# Side-chain replacements in a minibinder against a DUF6898 protein

The target was a DUF6898 domain-containing protein from Devosiaceae.

Target sequence: MSSAGQGREVLFEFRQAGPQIRVAAIDVETGIEVVAIAPLTASETQMKNLALAKLRRRIEMDTGKGT

Starting binder sequence: MSRELKEALAPFLFAVAKAVNPGALNLAENFRGDMSDEERMVLLKIYASKFRGKSREERKEIIAKYVENEEIQEEILELLEEVINQ

A model of the two together, with the target as the first chain:
Amino acid sequence: MSSAGQGREVLFEFRQAGPQIRVAAIDVETGIEVVAIAPLTASETQMKNLALAKLRRRIEMDTGKGT
Amino acid sequence: MSRELKEALAPFLFAVAKAVNPGALNLAENFRGDMSDEERMVLLKIYASKFRGKSREERKEIIAKYVENEEIQEEILELLEEVINQ
Repeated sequence: MSSAGQGREVLFEFRQAGPQIRVAAIDVETGIEVVAIAPLTASETQMKNLALAKLRRRIEMDTGKGT
Repeated sequence: MSRELKEALAPFLFAVAKAVNPGALNLAENFRGDMSDEERMVLLKIYASKFRGKSREERKEIIAKYVENEEIQEEILELLEEVINQ
């Protein structure tokens, strides 16, 4: 029952670049995109969670704090 | 977690990530000192696997290479043990 980010559509892209995975998370409403780098040993869930955490912080900085 | 711990985790995890991903680029974006606690814990879980087969003493020696403050070394060690034992 959270109001922040509730109902928010996020797209993920996974791209393997040699020994690492690049995970992009894009917030559809704002177009904000973040990229996380993960080792091949990370699970898909871990990769998504990392990118989401970065995206949430980025959205909060852009819309909530401005500092 | 304390501000001192948060500030020490980023460079520590960065060093571990470089060991896991030789030649990886752009890792610094993952390990900024102003990371959220959510980001720190996710990264810790991802890289804790490097420590699974190591003794407590081996883990402490690795941590000590990157963290000078002994109290912070112990806090990181405890975090690793929690994540590994979960």

All structures, and all judgments of whether a replacement strengthened or weakened binding, were computed rather than measured.

Trial 1. The starting binder, the first template, received N21->W + V42->L + Y47->F. Loop residue N21 and Y47 in helix 3 had touched target P39, while V42 lay against target N49 and L50. The variant was predicted to perform worse than the template. W21 spread over target P19, Q20 and I37 to P39, and L42 and F47 kept the old contacts, but binder L27 lost target I37. The bulky indole may have displaced useful packing.

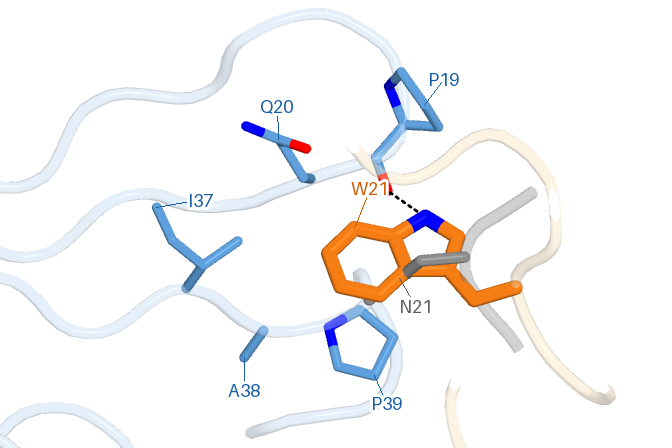
N21->W beside target P19, Q20, I37 and P39, with the old side chain gray, the new one orange and target residues blue. Only one of the repeated predictions is pictured each time, with dashes for its possible hydrogen bonds; only those that persist from model to model count as bonds in the text.

Trial 2. N21->K + E29->R changed the loop contact with target P39 and a helix 2 residue that grazed target K54. When the pair was modeled, the complex was greatly destabilized. No reliable binding arrangement emerged. The added positive charge may have been unsuitable near the target's basic side chains.

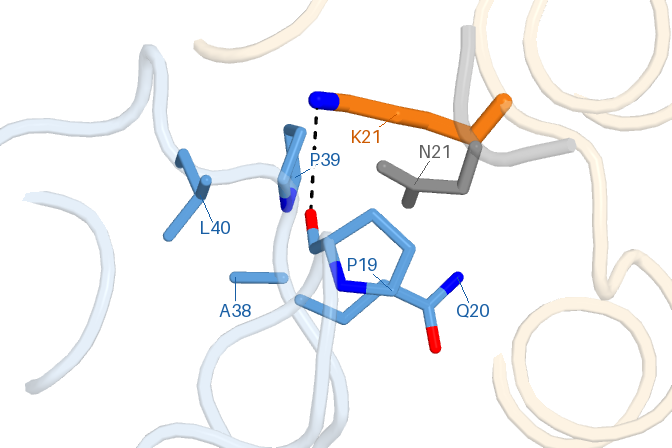
N21->K beside target P19, Q20 and P39.

Trial 3. E29->R + E38->R + E39->N replaced the glutamate grazing target K54 and two in helix 3, which lay against target A53 and formed salt bridges with target R56 and K54, respectively. According to the structural model, binding decreased sharply. The binder could not be placed with confidence, plausibly because repulsion had replaced attraction at this basic patch.

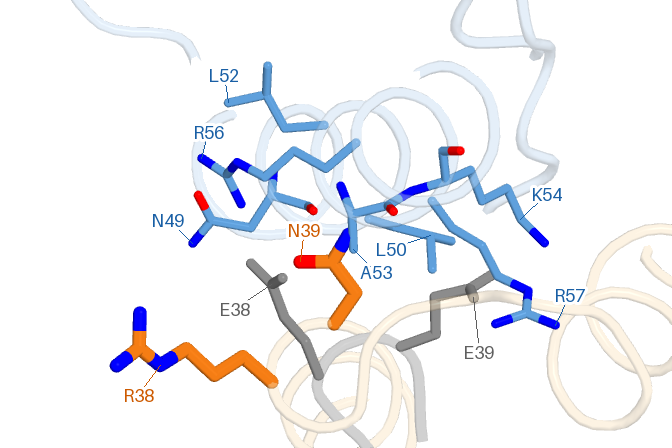
E38->R + E39->N overlaid on the template's pose, near target A53, K54, R56 and R57.

Trial 4. N21->H + N30->Q altered the neighbor of target P39 and a helix 2 residue that touched target I37 and hydrogen-bonded to its backbone. This form was predicted to outperform the template, and took its place. H21 added contact with target P19, Q30 kept the hydrogen bond while reaching target K54, and binder A24 met target Q20. Modestly larger polar side chains probably extended the interface without disturbing it, though neither was tested alone.

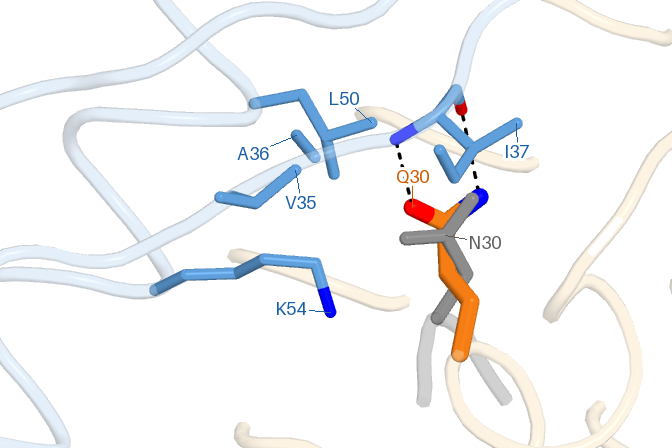
N30->Q beside target I37 and K54.

Trial 5. L25->E + Q30->R + V42->M came next. The backbone of L25 had hydrogen-bonded to target Q20, Q30 had engaged target I37 and K54, and V42 had touched target N49 and L50. The modeled complex was strongly destabilized, with no dependable pose. Repulsion between binder R30 and target K54 was one possible cause.

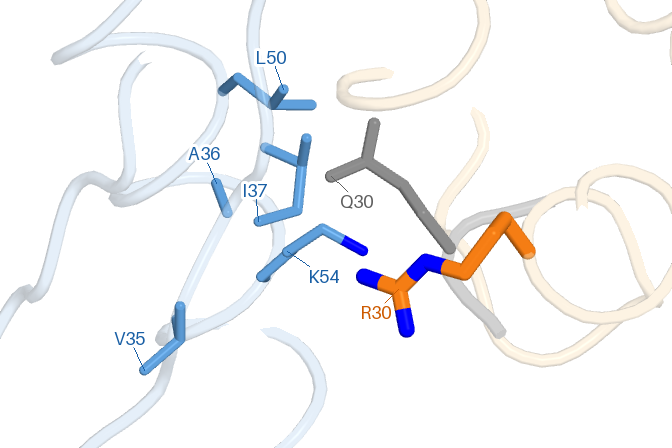
Q30->R overlaid on the template's pose, near target I37 and K54.

Trial 6. Q30->E + E38->S + V42->M changed the partners of target I37 and K54, of A53 and R56, and of N49 and L50, respectively. The model indicated a large decrease in binding. E30 kept the backbone hydrogen bond and paired with target K54, and M42 reached target A53, but S38 made no lasting contact. Losing the salt bridge to target R56 may have outweighed these gains.

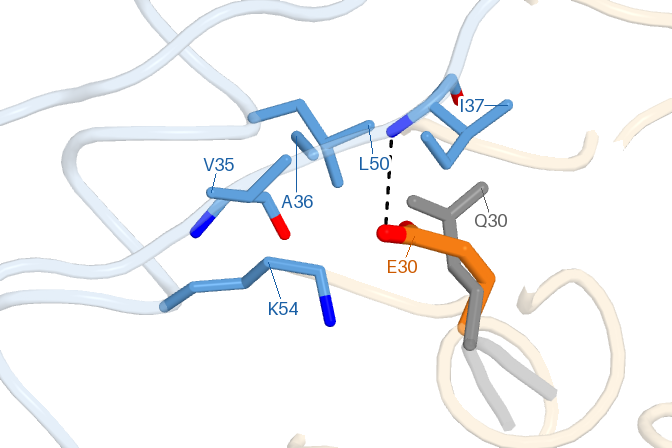
Q30->E beside target A36, I37 and K54.

Trial 7. E39->R + L43->V altered helix 3, where E39 had formed salt bridges with target K54 and R57, and L43 had rested on target L50. The variant was predicted to perform far worse than the template, and its position was uncertain. Charge reversal probably repelled the target helix, while the shorter valine may have loosened nonpolar packing.

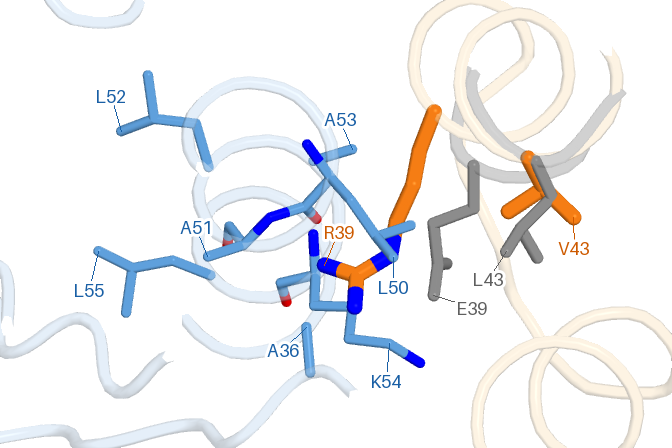
E39->R + L43->V overlaid on the template's pose, near target L50, A53 and K54.

Trial 8. A24->V + I46->A enlarged a loop residue touching target Q20 and shortened a helix 3 residue nestled among target P39, Q46 and L50. In the model, the complex was severely destabilized and lacked a trustworthy arrangement. Removing most of the isoleucine side chain probably left a cavity, although crowding by V24 could have contributed.

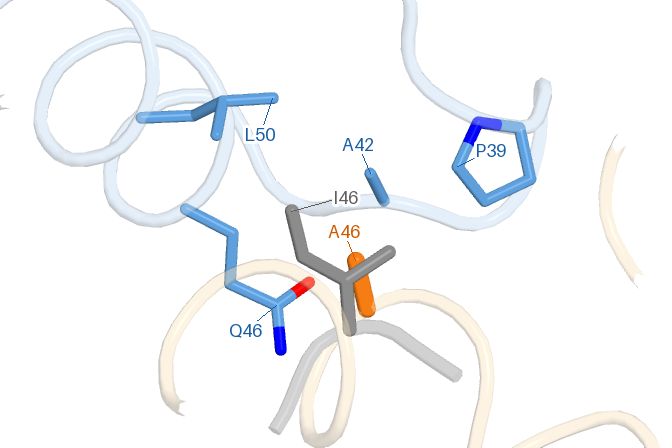
I46->A among target P39, A42, Q46 and L50.

Trial 9. V42->A + E74->K changed the residue against target N49 and L50, along with a helix 5 residue lacking persistent target contact. According to the model, binding increased, and the variant became the template. Binder A42 touched only target L50, binder I46 gained contact with target A42, and K74 remained unengaged. The smaller side chain may have let helix 3 settle closer, but an indirect effect of K74 could not be excluded.

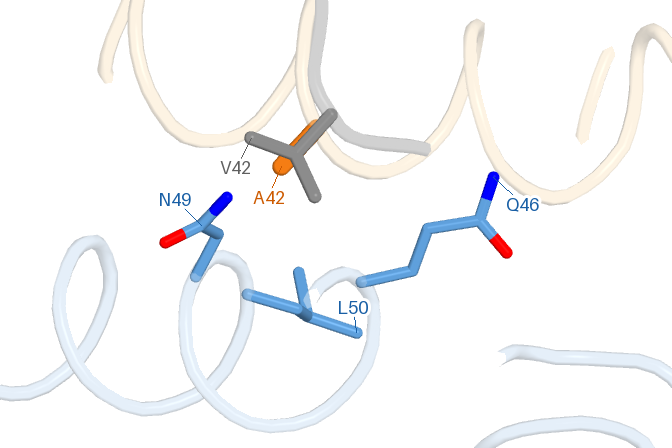
V42->A beside target Q46, N49 and L50.

Trial 10. L27->V + K45->A shortened a helix 2 residue lying against target I37 and a helix 3 residue that brushed target Q46. This form was expected to bind less well than the template. V27 merely grazed target Q20, the A45 backbone hydrogen-bonded to target Q46, and binder H21 shifted from target P19 to Q20 and A38. Valine was probably too short to cover target I37.

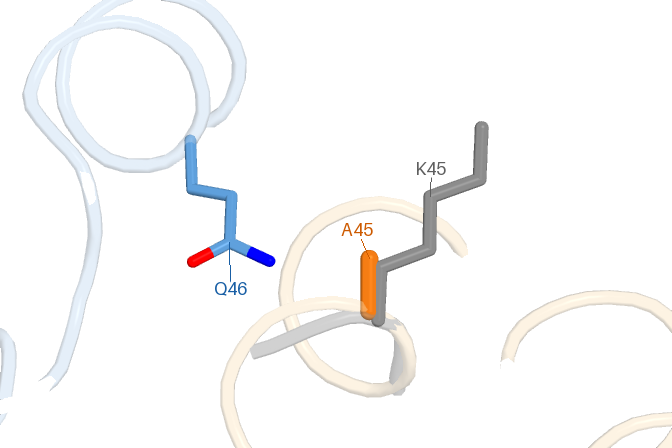
K45->A beside target Q46.

Trial 11. E39->S + Y47->F removed the carboxylate paired with target K54 and R57, and the hydroxyl from the ring against target P39. When these were modeled, the complex was greatly destabilized, and no convincing pose was found. The lost charge pairing seemed the likelier cause, although F47 had also accompanied the decline in trial 1.

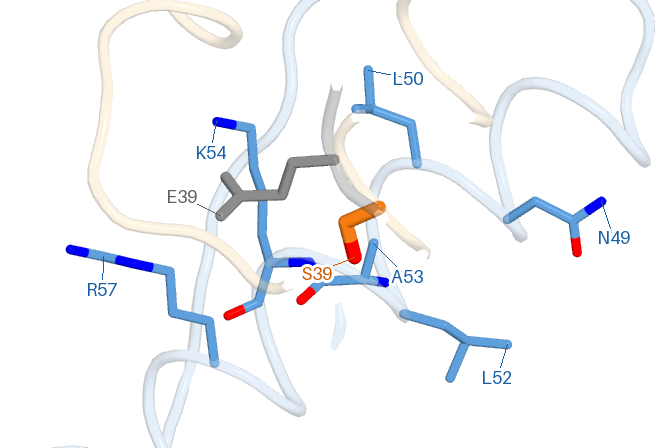
E39->S overlaid on the template's pose, near target A53, K54 and R57.

Trial 12. L27->H + K45->E + Y47->H replaced residues that had respectively covered target I37, brushed Q46 and touched P39. Computed binding fell steeply. H27 touched target I37 and hydrogen-bonded to its backbone, and the E45 backbone bonded to target Q46, but H47 lost steady contact. The new hydrogen bonds apparently could not compensate for poorer hydrophobic packing.

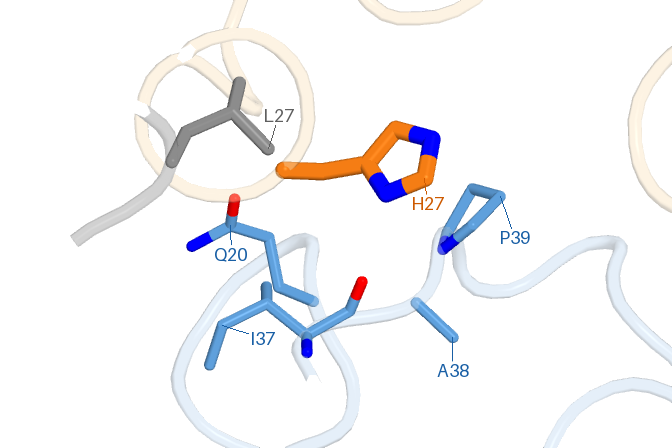
L27->H beside target Q20, I37 and P39.

Trial 13. N26->E + K45->A + G53->N changed peripheral residues: N26 in helix 2 had skimmed target R22, K45 had skimmed target Q46, and loop residue G53 had no stable contact. The variant was predicted to perform better and became the template. E26 formed a salt bridge with target R22 and touched I37, the A45 backbone bonded to target Q46, and binder H21 gained target A38. N53 stayed unengaged. The new charge pair was the likeliest explanation, though it was not isolated.

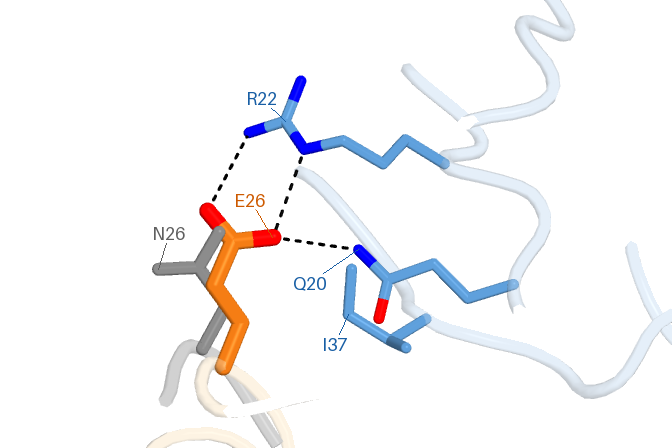
N26->E beside target Q20, R22 and I37.

Trial 14. L27->F + E39->Q enlarged the residue on target I37 and neutralized the partner of target K54. The modeled complex was strongly destabilized. F27 still touched target I37, and Q39 lay against target A53, K54 and R57 without a salt bridge. Binder Q30 and D34 lost their packing against target K54 and R57, respectively. Either the missing charge or the added bulk may have unseated the binder.

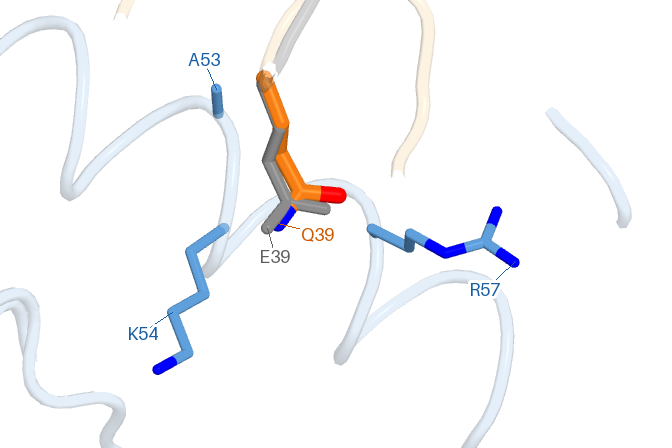
E39->Q beside target A53, K54 and R57.

Trial 15. P22->Y + E26->N + E38->Y replaced a loop proline grazing target P19 and the glutamates paired with target R22 and R56. According to the model, binding decreased greatly. Y22 and N26 made no lasting contacts, Y38 only leaned on target R56, and binder A24 and D34 lost packing contacts. Removing both salt bridges probably explained much of the decline.

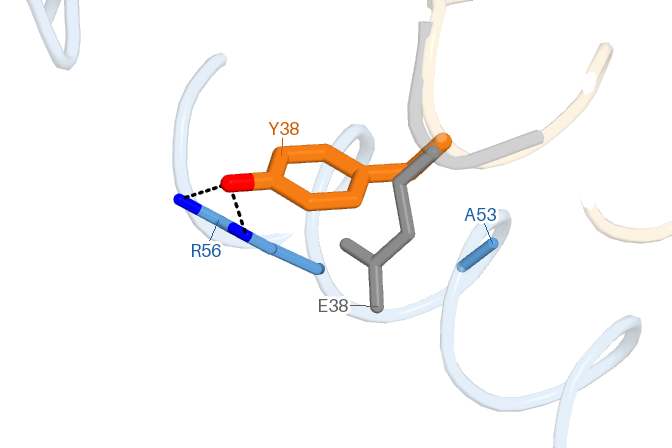
E38->Y beside target A53 and R56.

Trial 16. E38->D + I46->V took one carbon each from the residue against target A53 and R56 and the one among target P39, A42, Q46 and L50. This form was predicted to perform worse than the template. D38 kept the salt bridge but lost its packing, and V46 no longer reached target A42. Although binder S49 gained a hydrogen bond to target T41, side-chain length appeared to matter even with the chemistry conserved.

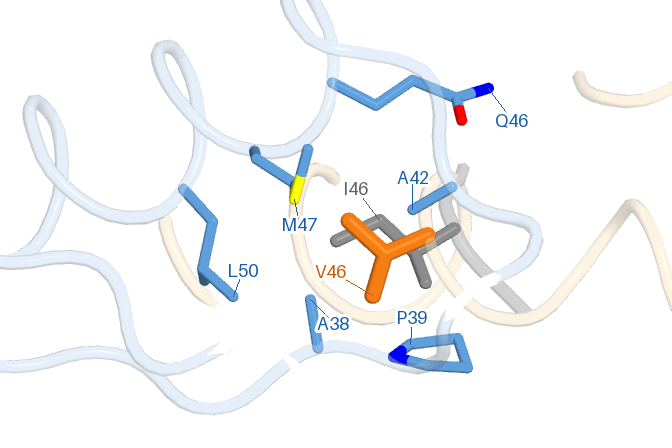
I46->V among target P39, A42, Q46 and L50.

Trial 17. E38->K + E39->K reversed the charges paired with target R56 and K54. When modeled, the complex was severely destabilized, and the binder had no well-defined placement. As in trials 3 and 7, repulsion from the basic target helix was the likely reason.

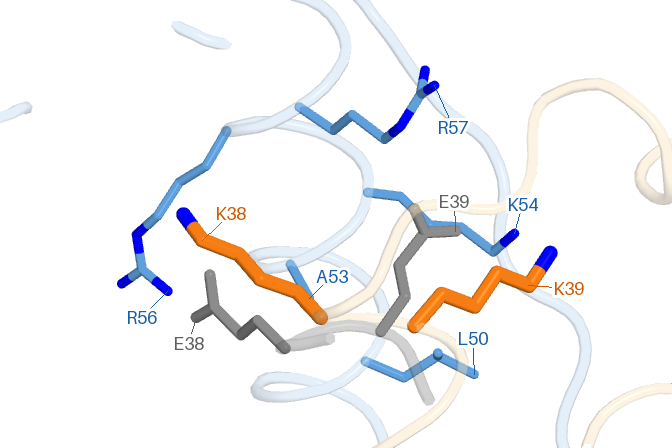
E38->K + E39->K overlaid on the template's pose, near target K54, R56 and R57.

Trial 18. H21->F + L27->W + Q30->S replaced the leucine on target I37 and the residues hydrogen-bonded to the backbones of target P19 and I37. The model indicated much weaker binding. F21 touched target Q20 and P39, W27 stayed on target I37, and S30 scarcely reached target K54. Both hydrogen bonds disappeared, and aromatic bulk was apparently no substitute.

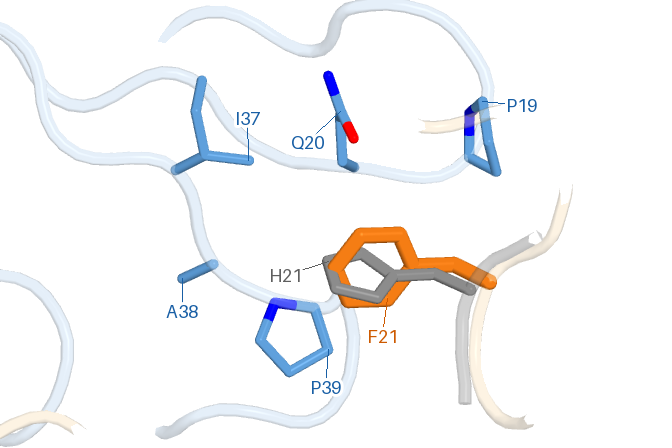
H21->F beside target P19, Q20 and P39.

The best design was that of trial 13, predicted to bind far better than the starting binder. It carried N21->H + N26->E + N30->Q + V42->A + K45->A + G53->N + E74->K.

Final binder sequence: MSRELKEALAPFLFAVAKAVHPGALELAEQFRGDMSDEERMALLAIYASKFRNKSREERKEIIAKYVENEEIQKEILELLEEVINQ

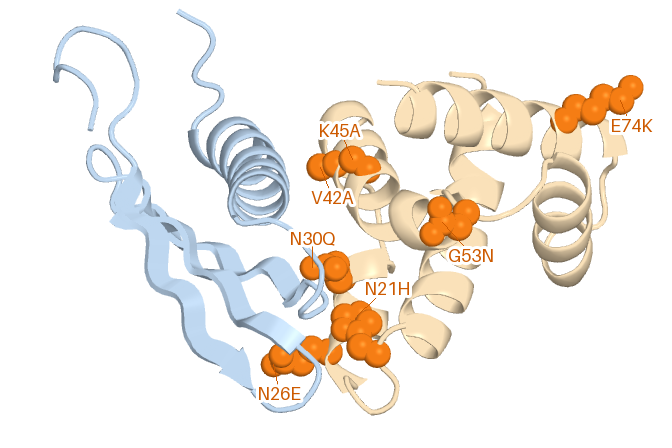
The final complex, with the target pale blue, the binder pale orange and side chains differing from the start as orange spheres.

Overall, the predictions favored a closely fitted hydrophobic center bordered by acidic residues. The center used binder L27 on target I37, L43 on target L50, Y47 on target P39, and I46 between target P39 and L50. Around it, binder E26, D34, E38 and E39 paired with target R22, R57, R56 and K54, respectively, while the polar H21 and Q30 hydrogen-bonded to the target backbone. Alanine suited binder position 42 and was accommodated at 45.

The predictions disfavored variants that removed or reversed the negative charge at binder positions 38 and 39, shortened L27 or I46, or placed large hydrophobic side chains at 21, 27 or 42. Because replacements were always made in combination, each preference remained an inference, with the acidic pair at 38 and 39 the most consistently supported.